The binder covers a patch of a bacterial hydrogenase maturation protease where helices and loops meet. The helices present leucines and alanines bordered by glutamates, and the loops add histidines, a methionine, amide side chains and exposed backbone. All structures and binding outcomes described here come from computational prediction, not from measurement.

Target sequence: MAGSILVYGFGNPGRGDDGLGIALAEEIERRDLPDVQVETNYQLNAEDALLISEKRLVVFVDASKGISEGYALTRLQPSHTIGFTTHAMSPSSVLALCEELYQKSPETYLLEIAGQEWEMVERLSDKAKAYLQAALLSILSLLQERG

Starting minibinder, 65 residues: SLLQRRKRIYLETGLKLHKKNPDNEYAKMMIDFVLGTSDSISADDFARRFNDLVQKYLEVRARER

The two are predicted to dock like this:
């Protein structure tokens, strides 16, 4: 039975620290927490709106170039205006589509982890590994509080 | 193939939404996209192209609210 909580890590693990979201999600998966479903992908897509419509709690996990260290955990609201230059759905736009199509708005967070190195290598930098561990404690606390 | 599987999922989703509301603009957009998109592209390119359409759709819907 799929869990009511979703941890969704995304990014490209072949591009250095862009693998942070997937790495955190895989660490959560290894813990085999009750009621927690883990998903990974290199990007978010429109079909993820259906997946999250079935959940009471969603945590998207991604690497960030916009923070210099550590991590940031923020509560998301639906966003119909994206303003991004990527060809991927943002977490806020997936949530907006979920609300638009399924009239559901699961409690949704974005966990961003500071990335340092983005070269075509399949490994995390030493600083990113440290930030990942701090982020891991934060998400475990969230899951325990809301679980 | 991954592309054909993704096309099937998108088409089924669009048809379900259309059945609920035949005037659903998103459903029409999704069905038209599946039927009008070449089989010569990757599953990832297919998803990226649709994501771009969805982002524009959401922007339009925000202005209408």
């Amino acid at each position: 039975m799929a869990g009511s909580i979703l941890v969704y890590g995304f990014g490209n693990p072949g591009r250095g620290d862009d693998g942070l979201g997937i790495a955190l999600a895989e660490e959560i998966e290894r813990r085999d927490l009750p009621d927690v479903q883990v998903e990974t992908n290199y990007q978010l897509n429109a079909e993820d709106a259906l997946l999250i419509s079935e959940k009471r709690l969603v945590v998207f996990v991604d690497a960030s170039k916009g923070i210099s260290e550590g991590y940031a955990l923020t509560r998301l609201q639906p966003s119909h205006t994206i303003g991004f230059t990527t060809h991927a759905m943002s977490p806020s736009s997936v949530l907006a589509l979920c609300e638009e199509l399924y009239q559901k708005s699961p409690e949704t967070y974005l966990l961003e982890i500071a990335g340092q190195e983005w070269e075509m290598v399949e490994r995390l930098s030493d600083k990113a590994k440290a930030y990942l561990q701090a982020a891991l404690l934060s998400i475990l606390s969230l899951l325990q509080e809301r679980g | 193939s991954l592309l054909q599987r993704r096309k099937r999922i998108y088409l089924e989703t669009g048809l379900k939404l259309h059945k609920k509301n035949p005037d659903n603009e998103y459903a029409k957009m999704m069905i038209d996209f599946v039927l009008g998109t070449s089989d010569s592209i990757s599953a990832d390119d297919f998803a990226r192209r649709f994501n771009d359409l969805v982002q524009k759709y959401l922007e339009v819907r925000a202005r209408e609210r």

The binder's third helix supplies most of the starting interface, running from the loops around target Asn45 and His87 to the helix that carries target Leu97 and Glu100. Its first helix reaches target Glu47 and Leu101, and its second touches target Leu97 and Leu101. Each step below is compared with the parent sequence, meaning the best design up to that point.

Step 1 changes binder Ala62 to Gln in the third helix and is predicted to be neutral. Both side chains rest against target His80, and the longer amide finds no additional partner, which may be why it makes little difference. The parent sequence keeps Ala62.

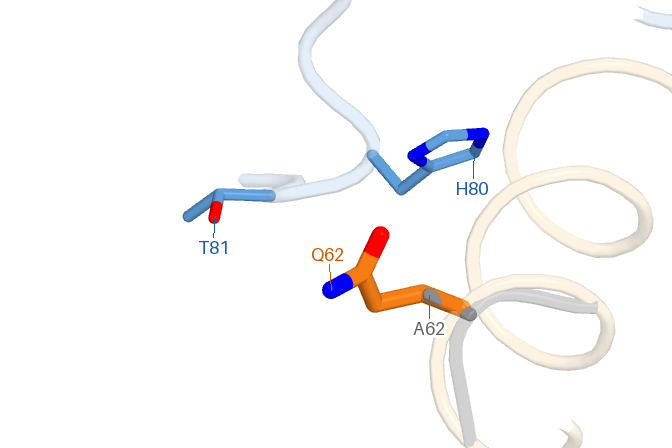
Binder Ala62 to Gln beside target His80 and Thr81, with the old side chain in gray, the new one in orange and target residues in blue. Dashes in these pictures mark polar contacts in a single prediction; the discussion ignores those that don't recur across predictions.

Step 2, binder Gln55 to Asn in the third helix, is expected to enhance affinity greatly. Either amide hydrogen bonds to the backbone of target Ala88, but Asn lies against target His80 where Gln lay against Ile82. Being one methylene shorter, it plausibly makes the same bond with less flexibility to give up. Asn55 is carried forward.

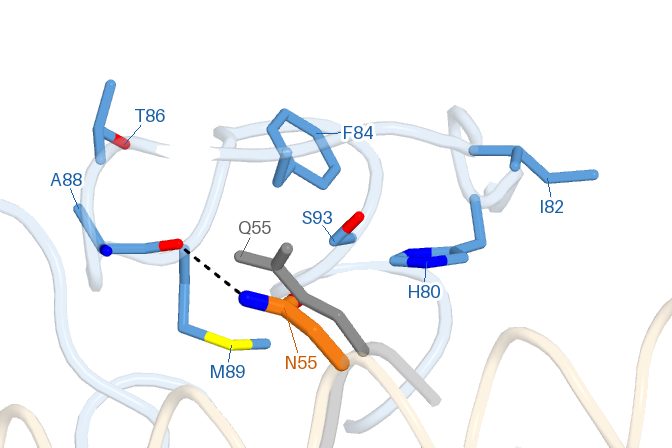
Binder Gln55 to Asn, with target His80, Ile82 and Ala88.

Step 3 combines binder Tyr26 to Arg in the second helix with Ala47 to Ile in the third, and the variant is predicted to bind far more weakly. In the parent sequence, Tyr26 covers target Leu97 and Leu101, while Ala47 only grazes target Asn45. The variant cannot be placed reliably on the target, so a charge beside the leucines and crowding at position 47 are both conjecture. Neither replacement is kept.

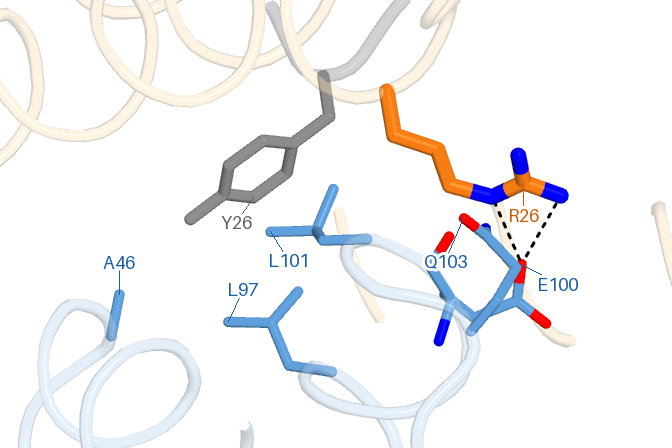
Binder Tyr26 to Arg, with target Leu97, Glu100 and Leu101.

In step 4, binder Arg48 to Leu and Asn51 to Tyr, both in the third helix, are together predicted to be strongly deleterious. Arg48 had leaned on target His87, and Asn51 had hydrogen bonded to target Asn45 and the backbone of Ala46 and His87. No dependable binding geometry emerges for the variant. A bulky ring seems unlikely to reproduce the amide's bonds, though the two effects are not separated. The pair is dropped.

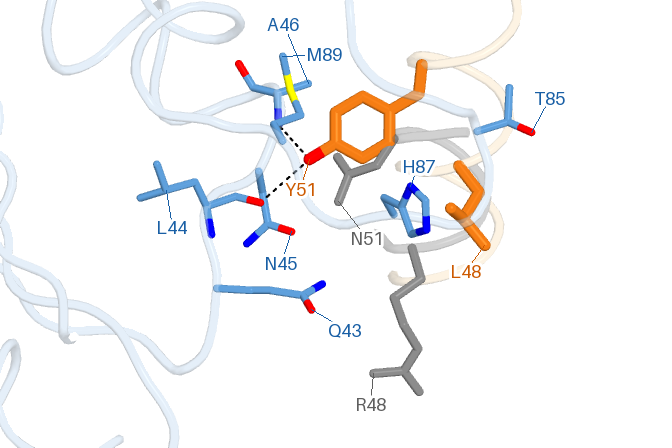
Binder Arg48 to Leu and Asn51 to Tyr, with target Gln43, Asn45, Ala46 and His87.

Step 5 takes binder Asn21 to Phe, in the loop after the first helix, and is expected to reduce affinity sharply. Asn21 has no lasting contact with the target, and Phe merely brushes target Gln103, while neighboring binder Lys20 loses its hydrogen bond to that residue. The ring may disturb a turn that suits Asn. The parent sequence stands.

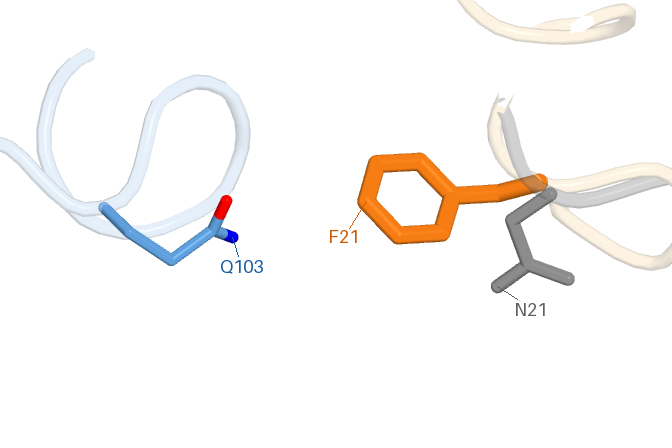
Binder Asn21 to Phe near target Gln103.

With binder Arg48 to Asn in step 6, the design is predicted to bind more tightly. This third-helix position stays against target His87 and gains a hydrogen bond to target Gln43. A short amide appears to suit these polar loops, even though binder Lys20 loses its bond to target Gln103 and binder Asn51 its contact with target Ala88. Asn48 joins the parent sequence.

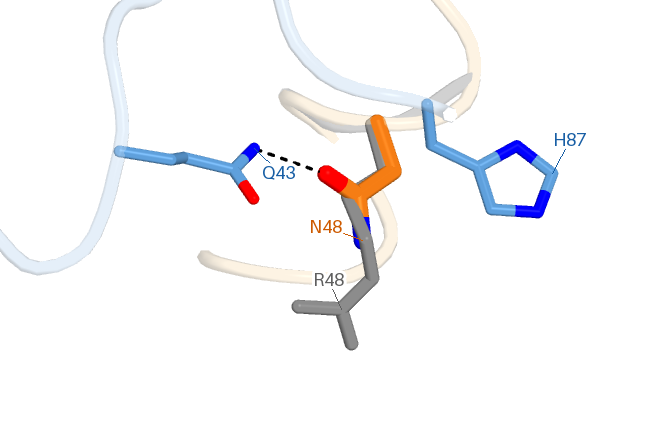
Binder Arg48 to Asn, with target Gln43 and His87.

Step 7 pairs binder Leu53 to Ile with Tyr57 to Phe in the third helix and is predicted to be beneficial. Position 53 has no persistent target contact either way, and Phe57 gives up the hydrogen bond and packing that Tyr made with target Glu100. The gains lie in the first helix: binder Arg6 packs against target Glu47, binder Ile9 meets target Leu50, and binder Tyr10 moves its hydrogen bond to the Glu47 backbone. The binder may sit a little differently, but neither replacement can be credited alone. Both are kept.

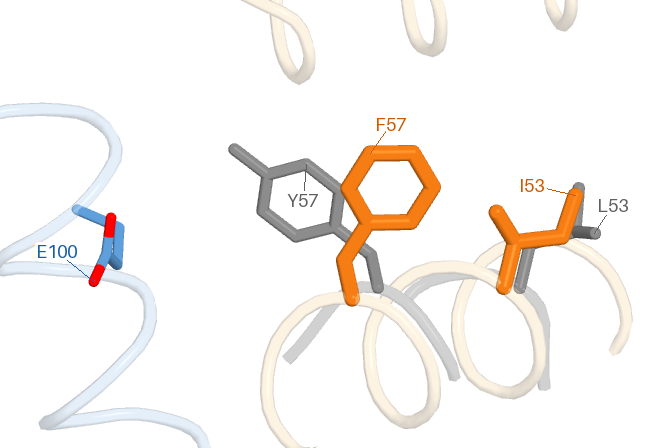
Binder Leu53 to Ile and Tyr57 to Phe, with target Glu100.

Step 8, binder Arg5 to Lys with Leu17 to Ile in the first helix, is expected to reduce affinity greatly. Neither residue at position 5 engages the target, and Ile17 touches target Leu101 as Leu did, so the local contacts explain little. The first-helix contacts gained in step 7 disappear, perhaps because branching near the backbone shifts the helix. Both replacements are discarded.

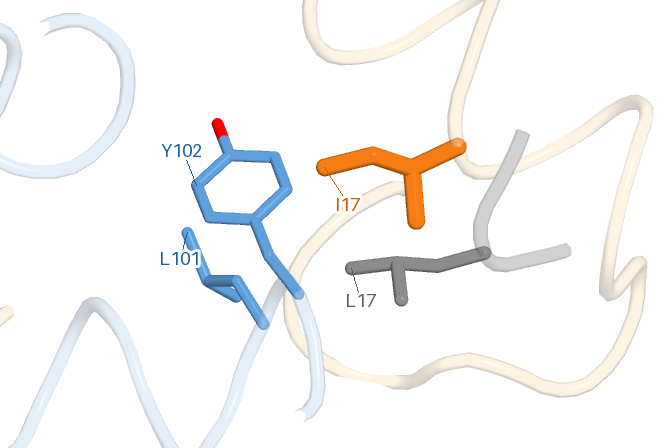
Binder Leu17 to Ile, with target Leu101 and Tyr102.

Step 9 changes binder Asn51 to Val in the third helix and is predicted to be highly deleterious. Val lies against target His87, Ala88 and Met89, but its side chain cannot form the hydrogen bonds that Asn made to target Asn45 and the backbone of Ala46 and His87. This single replacement suggests that nonpolar contact is a poor substitute for that network. Asn51 stays.

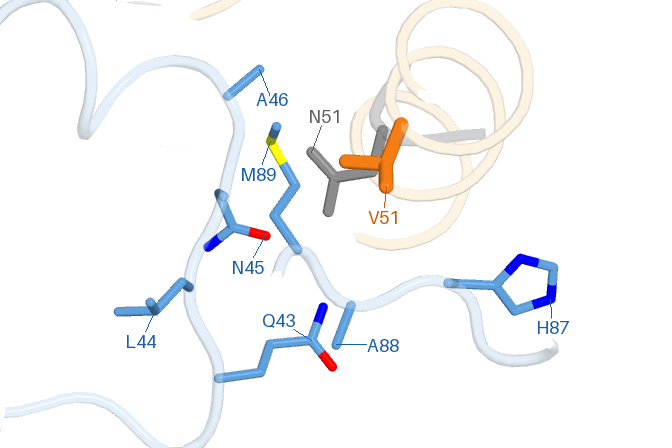
Binder Asn51 to Val among target Asn45, Ala46, His87, Ala88 and Met89.

The variant in step 10, binder Thr13 to His in the first helix, is predicted to bind more weakly. His retains a hydrogen bond to target Tyr102 but trades packing against target Leu101 and Tyr102 for Leu50, which binder Ile9 no longer reaches. The ring may be too large to sit where Thr does, and it is not adopted.

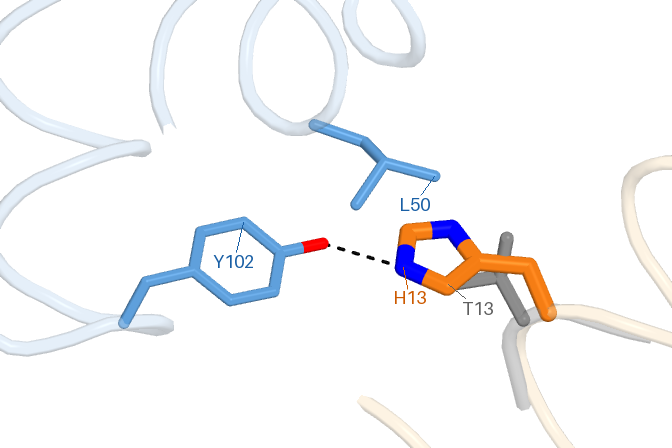
Binder Thr13 to His near target Leu50 and Tyr102, with the old binder overlaid on the new pose.

In step 11, binder Leu17 to Tyr in the first helix is expected to reduce affinity markedly. The side chain leaves target Leu101 for Tyr102, and binder Thr13 also loses hold of Leu101. Read alongside step 8, this suggests that the site favors the particular shape of leucine. The parent sequence retains Leu17.

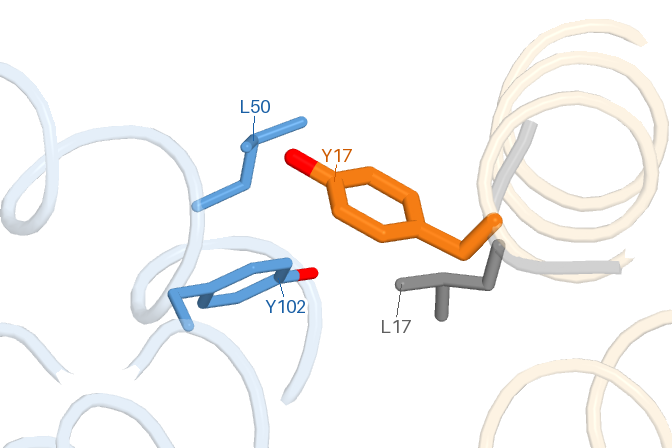
Binder Leu17 to Tyr near target Leu50 and Tyr102, with the old binder overlaid on the new pose.

Step 12 makes two third-helix replacements, binder Asp44 to Leu and Ala47 to Arg, and is predicted to be strongly deleterious. Leu44 loses the contact Asp had with target Tyr42, while Arg47 presses on target Asn45, which Ala only skimmed. Binder Arg6 also loses its salt bridge to target Glu47. The added positive charge might interfere with that pairing, but either replacement could be responsible, and neither is kept.

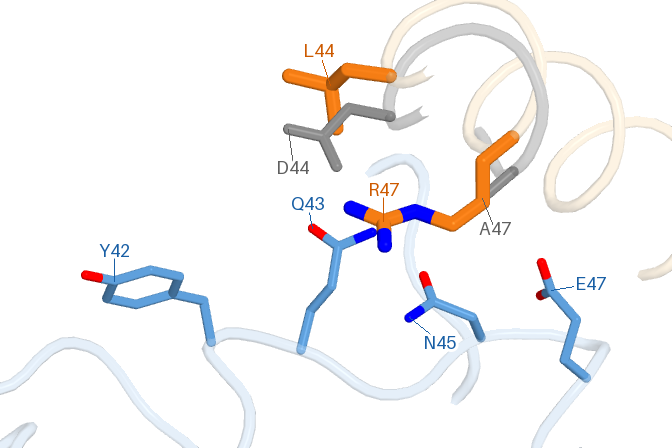
Binder Asp44 to Leu and Ala47 to Arg, with target Tyr42, Asn45 and Glu47.

Step 13 joins binder Arg5 to Ala in the first helix with Leu58 to Gln in the third, and weaker binding is predicted. Position 5 again has no steady partner. Leu58 had nestled among target His80, Ser93, Ala96 and Leu97, whereas Gln hydrogen bonds to His80 and Ser93 and gives up Ala96 and Leu97. The new bonds probably do not repay the lost nonpolar packing, although an effect of Ala5 is not excluded. The parent sequence is unchanged.

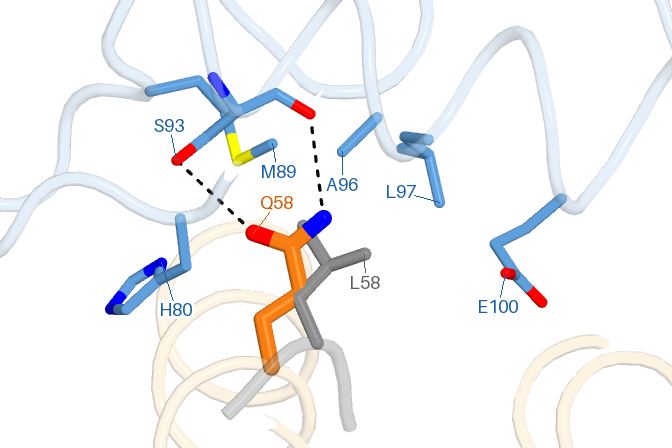
Binder Leu58 to Gln among target His80, Ser93, Ala96 and Leu97.

Step 14, binder Ile9 to Tyr in the first helix, is expected to reduce affinity steeply. Tyr keeps the contact with target Leu50 and adds Glu47, but one turn along, binder Thr13 loses its packing against target Leu101 and its bond to target Tyr102. The larger ring may prop the helix away from the surface. Ile9 remains.

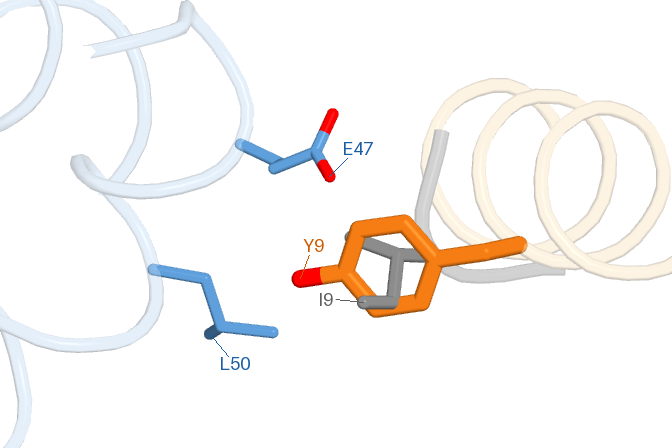
Binder Ile9 to Tyr, with target Glu47 and Leu50.

With binder Arg6 to Ile in the first helix and Phe50 to Ile in the third, step 15 is predicted to bind much more weakly. Ile6 cannot form the salt bridge to target Glu47, and Ile50 scarcely reaches target Ala46, where the Phe ring had rested. Loss of charge, loss of reach or both could account for the result. The pair is set aside.

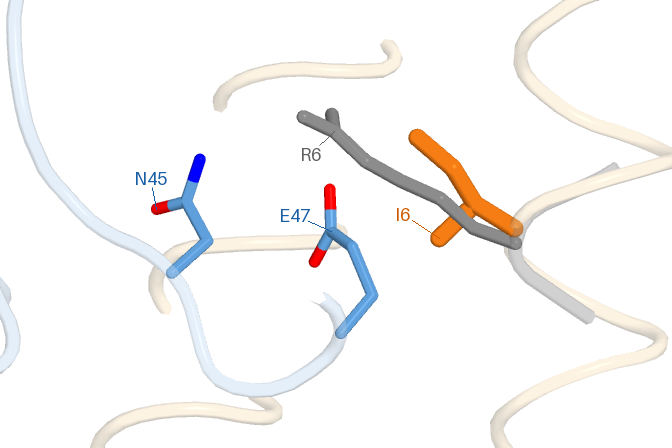
Binder Arg6 to Ile, with target Asn45 and Glu47.

Step 16 changes binder Val54 to Leu in the third helix and is predicted to be deleterious. Val touches both target Met89 and Leu97, while Leu touches only Leu97. Although binder Asn55 picks up contact with Met89, the more compact Val seems to fit this nonpolar spot better, and it is retained.

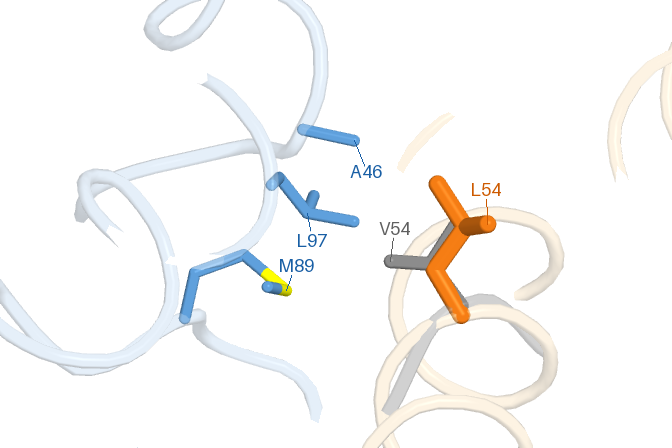
Binder Val54 to Leu, with target Ala46, Met89 and Leu97.

In step 17, binder Tyr26 to Ile in the second helix is expected to reduce affinity. Ile keeps the contacts with target Glu100 and Leu101 and adds Leu97, so the immediate surroundings do not explain the decline. The cost may lie in the first helix, where binder Arg6 and Ile9 lose packing against target Glu47 and Leu50, respectively. Tyr26 stays.

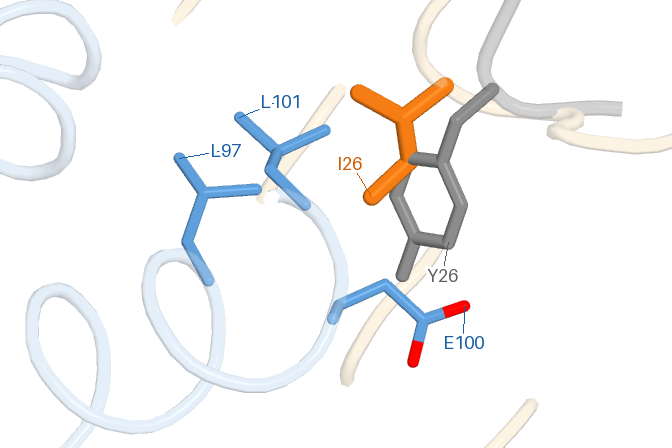
Binder Tyr26 to Ile, with target Leu97, Glu100 and Leu101.

Step 18 takes binder Lys16 to Ile in the first helix and is expected to enhance affinity. Lys had no stable target contact, whereas Ile settles against target Leu101, plausibly extending the nonpolar cover given by binder Thr13 and Leu17. Binder Ile9 gains contact with target Glu47 and binder Phe57 with target Glu100, though Thr13 lets go of target Tyr102. Ile16 is carried forward.

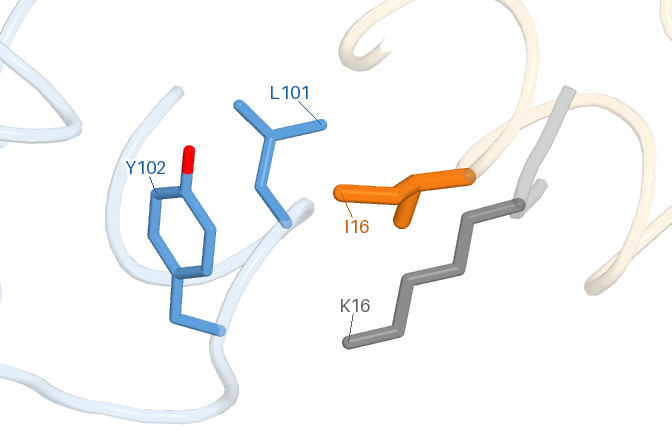
Binder Lys16 to Ile near target Leu101 and Tyr102, with the old binder overlaid on the new pose.

The best design of the series carries Lys16 to Ile, Arg48 to Asn, Leu53 to Ile, Gln55 to Asn and Tyr57 to Phe. It is predicted to bind far more tightly than the starting design, and its interface is modelled with confidence.

Final sequence: SLLQRRKRIYLETGLILHKKNPDNEYAKMMIDFVLGTSDSISADDFANRFNDIVNKFLEVRARER

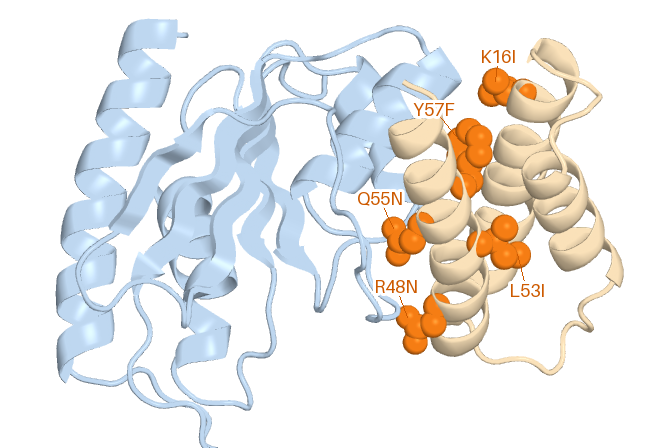
The whole final complex, with the target in pale blue, the binder in pale orange and side chains that differ from the start as orange spheres.

Against this target's loops, the predictions favor short polar side chains on the binder's third helix. Binder Asn51 bonds to target Asn45 and nearby backbone, Asn48 to target Gln43, and Asn55 to the backbone of target Ala88. Against the target's helices, they favor closely fitting, mostly nonpolar residues: binder Val54 and Leu58 around target Leu97, binder Thr13, Ile16 and Leu17 around target Leu101, and binder Ile9 on target Leu50. Binder Tyr26 is preferred to Ile, and Ile53 and Phe57 are supported as a pair.

The acidic border is met by binder Arg6 at target Glu47 and by binder Arg61 and Arg65 at target Glu100. The case for Arg6, and for binder Phe50 on target Ala46, rests on a joint replacement. The other two arginines, like binder Asp52 on target His87, are supported only by their modelled contacts.

The predictions argue against bulky rings at binder positions 9, 13, 17 and 21, a longer side chain at 54, loss of the amide at 51 and, less certainly, a polar residue at 58. They favor side chains that fit the available space, since an added local contact often comes with losses elsewhere in the interface.